The target was a group II intron maturase-specific domain-containing protein from Streptomyces, possibly a single domain of it, with the sequence: MVHLDEGFDFLGFNIRKYSGKTLIKPSKEAVKRITETVREMTRSLCQAPTTEVIRHLNPAIKGWSTYYRGAVSSEIFASLDHYMWKRMWRWAVRRHPRKSKQWILDKYWGKYLYPARKDSWVFGDKETGKYLCKFAWTRITRHIPVKGTVVQG

The starting design was a 91-residue minibinder: SEREREKRAELREIRALLKQSKAAKKRYEKGRDEAIAERAELIAASPPDDMDADEKDERLDLEAALYSIDVRFAERLIKRFERLIKEVEAQ

Predicted complex (target, then binder):
């Protein structure tokens, strides 16, 4: 009998089995760990330049998303990007208590990858052009063949 | 006949999986709804500049989103098992 609601956790993944198929996704504890890392970093960097915040956060985002790109993780990546937006919004608002919401959005969000990526809501530093990566930009990998091998998902 | 016995056994297994999927969906919905309710209470009780409250809000919002993912997965399983039951019954 397959238990649909729990599975088990192993190496930061949740593994569930349904009708002979295996579902692998990031575990709840793995998600909790990355959000705690982000919380600690953004809290310690509350007075830091935007570029310093980006420099610390990007390796964490890229490392986590790369580790989990082989799992069924696209919806979790999207949820983490929403979490990141809320964290950075609050970080920005606290630095500018007398500025309007529109002024803060104009200062910190924009188009940093146009035309290659049509995303108008990227957190970044306009003076240097440096930007915060999103979890969802890491493509969920079906098996990608070694050169000369044809395997399609 | 043996074929009819095999069909009844297969239907029994699929119906058990359907029942489990529905029960799982209800548990995930409850978890989602509890996180949403706790978040609403936190927002109502907290000043806007409270960093600890903000961080708890962000965690609860994410928790609700994770449960919503599980609800959608359970819904897909329910639809699959309902379809399988119809297919086996038509054989």
């Amino acid at each position: 009998m397959v238990h649909l609601d729990e599975g088990f956790d192993f190496l930061g993944f949740n593994i569930r089995k349904y009708s002979g198929k295996t579902l692998i996704k990031p575990s709840k504890e793995a998600v909790k760990r990355i959000t705690e890392t982000v919380r600690e970093m953004t809290r310690s960097l509350c007075q830091a330049p935007t570029t310093e915040v980006i420099r610390h956060l990007n390796p964490a985002i890229k490392g986590w998303s790369t580790y989990y790109r082989g799992a069924v993780s696209s919806e979790i990546f999207a949820s983490l990007d929403h979490y990141m937006w809320k964290r950075m919004w609050r970080w920005a608002v606290r630095r500018h208590p007398r500025k309007s919401k529109q002024w803060i959005l104009d200062k910190y969000w924009g188009k940093y990858l146009y035309p290659a990526r049509k995303d108008s809501w990227v957190f970044g530093d306009k003076e240097t052009g440096k930007y915060l990566c999103k979890f969802a930009w890491t493509r969920i990998t079906r098996h990608i063949p070694v050169k000369g091998t044809v395997v399609q998902g | 006949s043996e074929r009819e016995r095999e069909k009844r056994a297969e239907l029994r297994e699929i119906r058990a999986l359907l029942k489990q999927s529905k029960a799982a969906k209800k548990r995930y919905e409850k978890g989602r709804d509890e996180a949403i309710a706790e978040r609403a209470e936190l927002i109502a009780a907290s000043p806007p500049d409270d960093m600890d409250a903000d961080e708890k809000d962000e965690r609860l919002d994410l928790e609700a989103a994770l449960y919503s993912i599980d609800v959608r997965f359970a819904e897909r399983l329910i639809k699959r098992f309902e379809r399988l039951i119809k297919e086996v019954e038509a054989q």

The site spanned a helical face of the target and its neighboring strands. Arg39, Arg43, Lys86, Arg87, Arg90 and Arg94 formed a basic patch, Val31, Ile76, Leu80 and Tyr83 offered nonpolar surface, and the strands carried Tyr18 and Leu23. The binder's second helix lay along this site, with its first helix contributing at the edge. All structures and binding outcomes described here were computed, and none was measured.

## Trial 1: E58L, L66Y and F81L

Together, E58L, L66Y and F81L appeared to impair predicted binding. In the binder's second helix, Glu58 had formed salt bridges with target Arg87 and Arg90, whereas leucine only packed against Thr35 and Tyr83. Tyr66 traded contact with target Val31 for Lys25, Lys28 and Ile76, Leu81 made no stable contact, and the binder shifted. The lost charge pairing was a plausible cause, though it was not isolated.

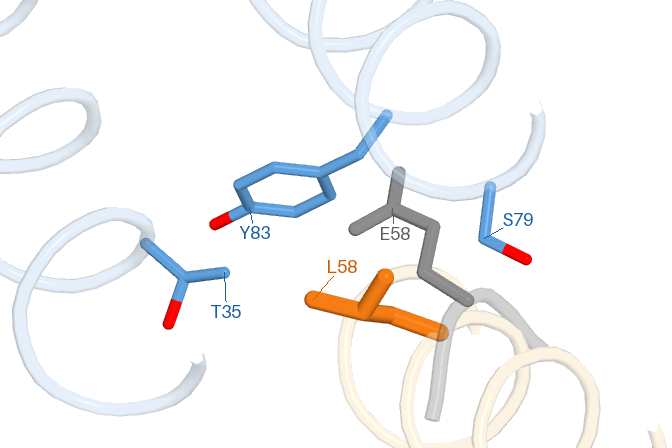
E58L near target Thr35, Ser79 and Tyr83, with the old binder laid onto the new pose, the old side chain gray, the new one orange and target residues blue. Each close-up shows one of several predicted models, with close polar atoms joined by dashes; the text follows the consensus of the predictions, so the two can differ.

## Trial 2: D54E, I69V and L77F

Modeling suggested that D54E, I69V and L77F greatly loosened binding relative to the parent sequence. Binder Asp54 had paired with target Arg90 and Arg94, Ile69 had rested against Glu75 and Ile76, and Leu77 against Leu4 and Tyr18. The variant could not be placed reliably, so its contacts offered no explanation.

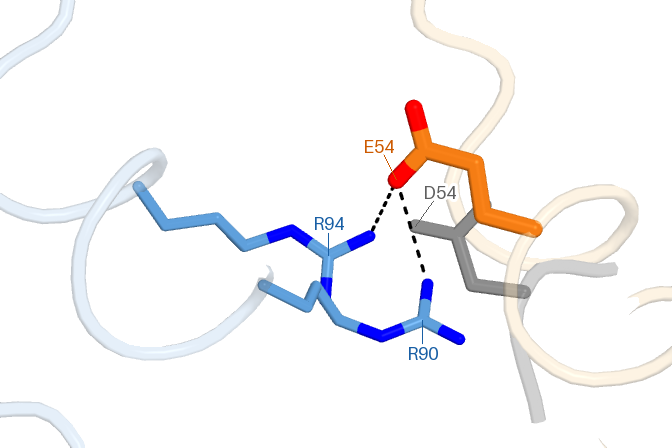
D54E beside target Arg90 and Arg94.

## Trial 3: D54W

With D54W alone, the predicted interaction was severely undermined. Tryptophan lay against target Arg87 and Arg90, but the aspartate's salt bridges and backbone hydrogen bond disappeared, as did the bridge from binder Asp57 to Arg90. Aromatic packing apparently could not replace a small carboxylate among these arginines.

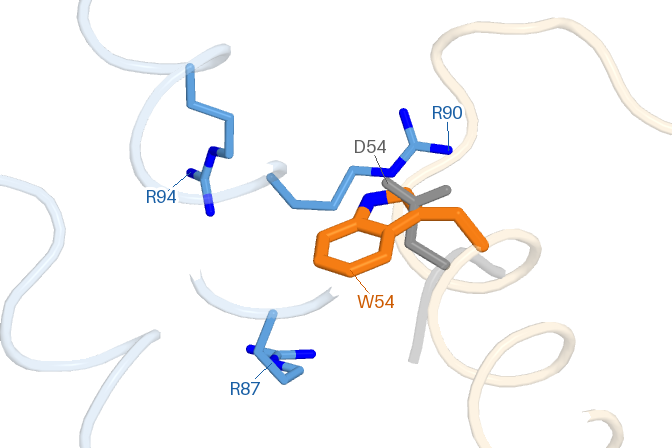
D54W among target Arg87, Arg90 and Arg94.

## Trial 4: L77E

The L77E variant was predicted to engage the target more strongly and became the parent sequence. Leucine, late in the binder's second helix, had packed against target Leu4 and Tyr18, which glutamate only grazed. Binder Tyr28 also lost a hydrogen bond to the target's backbone. These contacts did not explain the gain, although extra negative charge may have suited so basic a target.

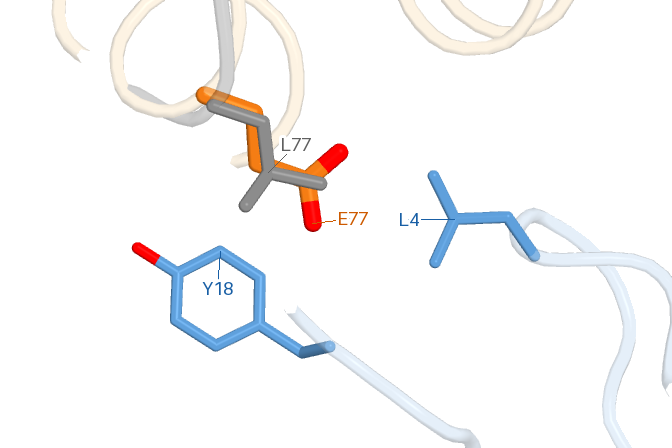
L77E beside target Leu4 and Tyr18.

## Trial 5: L66A

L66A looked like a large step backward in predicted binding. Leu66, midway along the binder's second helix, had packed against target Val31, and with alanine no dependable binding arrangement emerged. A methyl group was probably too short to maintain this hydrophobic anchor.

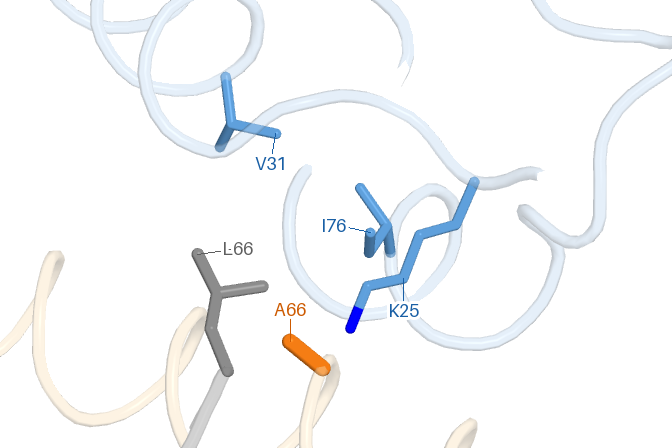
L66A near target Lys25, Val31 and Ile76.

## Trial 6: E55D, D57E and Y67E

When E55D, D57E and Y67E were introduced, predicted binding improved, and all three were carried forward. Binder Asp55 retained the salt bridges to target Arg39, Arg43 and Arg87, and Glu57 those to Lys86 and Arg90. Glu67 paired with target Lys28, which tyrosine had scarcely reached. Elsewhere, binder Ser21 gained a hydrogen bond to Tyr18 and Leu62 reached Leu80, while Asp70 lost its bridge to Arg16. No single substitution could be credited.

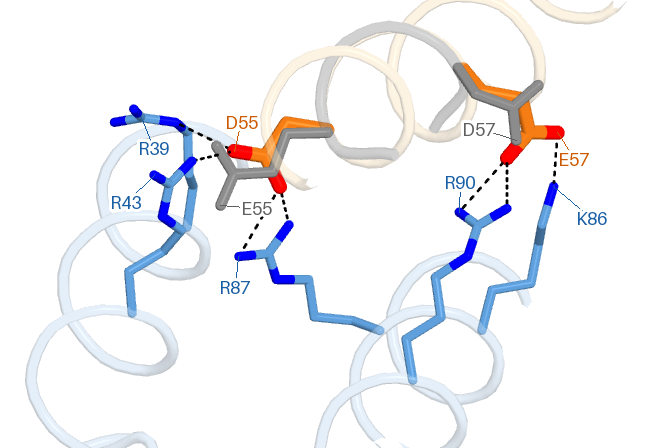
E55D and D57E facing target Arg39, Arg43, Lys86, Arg87 and Arg90.

## Trial 7: S21Q, A65E and E77L

S21Q, A65E and E77L appeared to weaken modeled binding. Gln21, in the binder's first helix, lost serine's hydrogen bond to target Tyr18, while Glu65 gained one to Ser79. In the parent sequence, Glu77 had come to pack against Tyr18 and hydrogen-bond to Ser19, and leucine kept only the packing. The result agreed with the earlier preference for glutamate there, without isolating it.

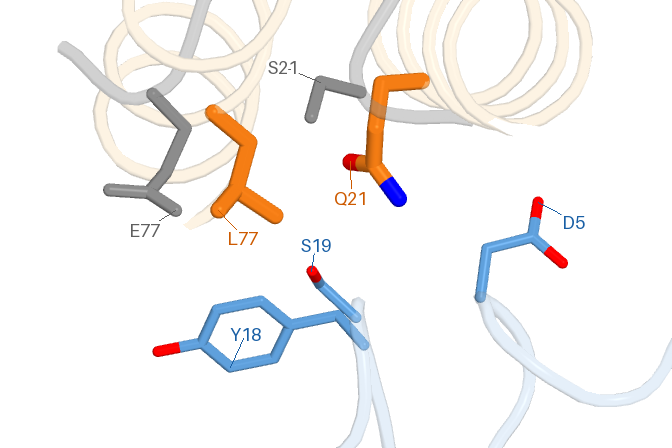
E77L and S21Q near target Asp5, Tyr18 and Ser19.

## Trial 8: D55E

The modeled complex suggested that D55E left binding essentially unchanged, and Asp55 was retained. Glutamate packed more extensively but bridged the same target residues, Arg39, Arg43 and Arg87. These flexible side chains seemed able to accommodate an acid of either length.

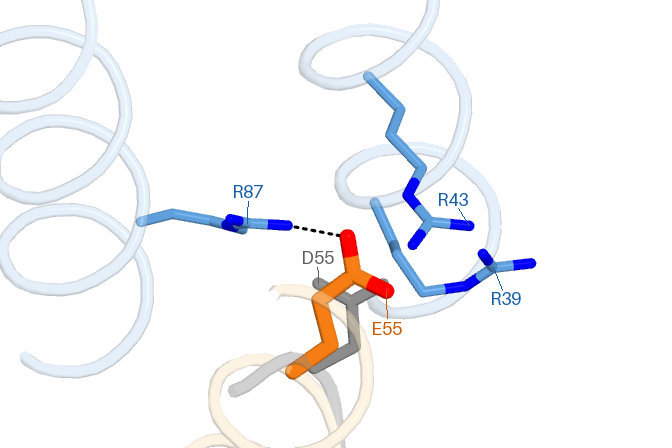
D55E facing target Arg39, Arg43 and Arg87.

## Trial 9: S21T, R39G and R72H

With S21T, R39G and R72H, the computed interaction was badly undermined. The binder lost the hydrogen bond from Ser21 to target Tyr18 and the salt bridge from Arg72 to Glu75, and it moved on the site. Removing binder Arg39 ended a like-charge approach to target Lys86, but any relief was outweighed. Glycine may also have destabilized the first helix.

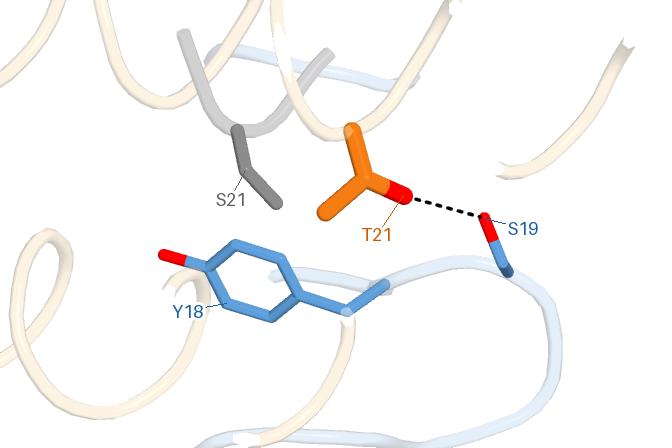
S21T beside target Tyr18 and Ser19.

## Trial 10: E57I, L62M and F81R

The variant carrying E57I, L62M and F81R was predicted to bind less strongly than the parent sequence. Binder Met62 extended leucine's packing to target Val31 and Thr35, and Arg81 exchanged contact with Ser19 for a salt bridge to Asp5. Ile57, however, gave up the bridges to Lys86 and Arg90, and Ser21 lost its bond to Tyr18. The new contacts apparently did not offset these losses.

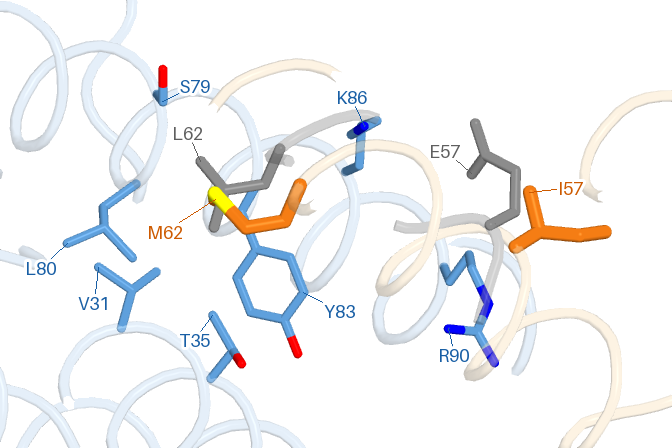
L62M and E57I with target Val31, Thr35, Ser79, Leu80, Tyr83, Lys86 and Arg90.

## Trial 11: R27Y, E58A and F81Y

R27Y, E58A and F81Y amounted to a major setback in predicted binding. Binder Tyr27 replaced a salt bridge to target Glu6 with packing on Leu4 and Glu6, and Tyr81 only brushed Ser19. Ala58 touched Tyr83 but no longer paired with Arg87 or Arg90. As in the first trial, loss of Glu58 accompanied a displaced binder, suggesting that it helped to position the helix.

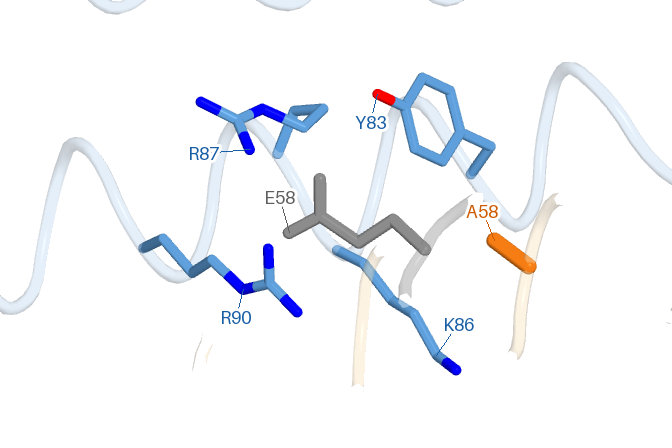
E58A near target Tyr83, Lys86, Arg87 and Arg90.

## Trial 12: E67K

When E67K was introduced, predicted binding held steady, and the parent sequence was kept. The salt bridge to target Lys28 gave way to two nearby positive charges, while binder Phe73 gained contact with Val151. Tolerance of this reversal implied that the bridge contributed little and was unlikely to explain the gain in the sixth trial.

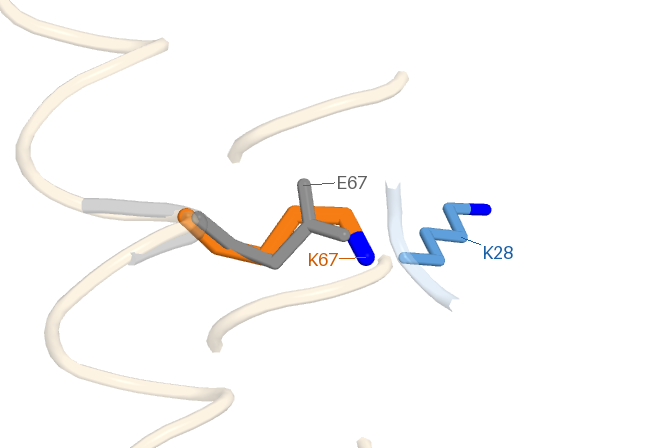
E67K beside target Lys28.

## Trial 13: S21N, E57I and A65F

S21N, E57I and A65F appeared to impair predicted binding severely. Binder Phe65 packed against target Ser79, which alanine had hardly touched, but Asn21 lost the bond to Tyr18 and Ile57 the bridges to Lys86 and Arg90. The binder shifted, perhaps because the larger ring crowded the interface, although the polar losses could equally have been responsible.

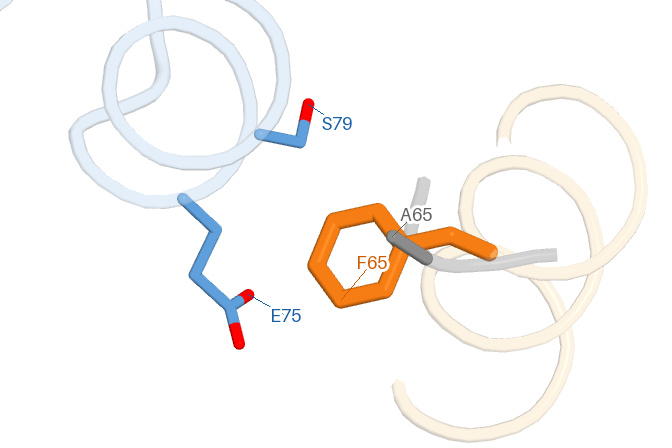
A65F near target Glu75 and Ser79.

## Trial 14: E58F, E67K and F73L

Modeling suggested that E58F, E67K and F73L loosened binding drastically, leaving no credible complex to inspect. Since E67K alone had been tolerated, the likelier causes were the loss of binder Glu58 from target Arg87 and Arg90, or of the Phe73 ring from Tyr18 and Leu23.

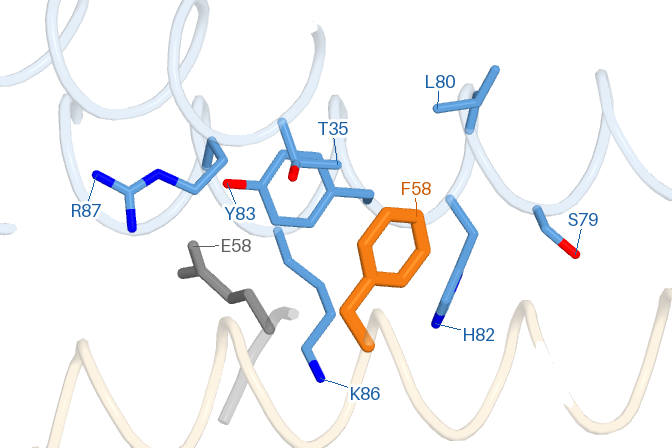
E58F with target Thr35, Ser79, Leu80, His82, Tyr83, Lys86 and Arg87.

## Trial 15: E58W, A74M and E77F

With E58W, A74M and E77F, the predicted interaction was greatly weakened, and the binder's placement was uncertain. Bulky side chains replaced binder Glu58 at the basic patch, Ala74 at the fringe of target Tyr18, and Glu77, the partner of Ser19. Losing both acids could have been costly, but their effects could not be separated from that of the methionine.

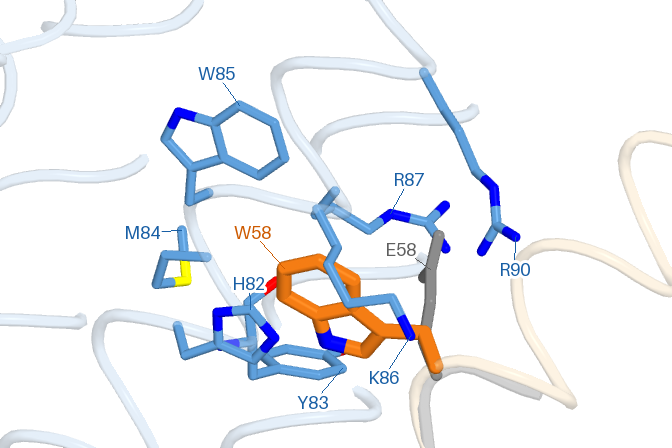
E58W, with the variant laid onto the earlier design's pose, near target His82, Tyr83, Met84, Trp85, Lys86, Arg87 and Arg90.

## What the predictions favored

The best design came from the sixth trial and carried E55D, D57E, Y67E and L77E. Its interface was modeled with confidence, and it was predicted to bind far better than the starting design: SEREREKRAELREIRALLKQSKAAKKRYEKGRDEAIAERAELIAASPPDDMDADDKEERLDLEAALESIDVRFAEREIKRFERLIKEVEAQ

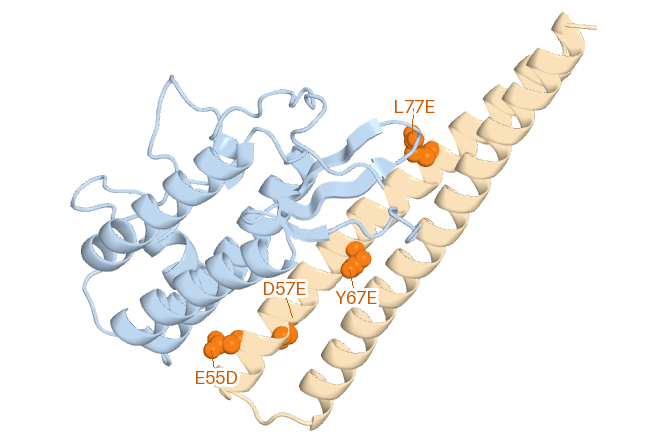
The final complex, with the target pale blue, the binder pale orange and side chains that differ from the start as orange spheres.

The predictions favored acids at binder positions 54, 55, 57 and 58, facing the target's basic patch. The evidence was most direct for Asp54, and position 55 accepted either acid. Every variant with a nonpolar residue at 57 or 58 fared worse, though each carried other substitutions. Further along, Leu66 supplied a seemingly essential hydrophobic contact with target Val31, flanked by Leu62, Ile69 and Phe73, whose individual contributions were not isolated. Position 77 favored glutamate over leucine, whereas 67 tolerated either charge. More tentatively, the models supported keeping binder Ser21 against target Tyr18 and Arg72 against Glu75. The clearest changes to avoid were shortening Leu66 to alanine and trading the acids at the basic patch for hydrophobic side chains.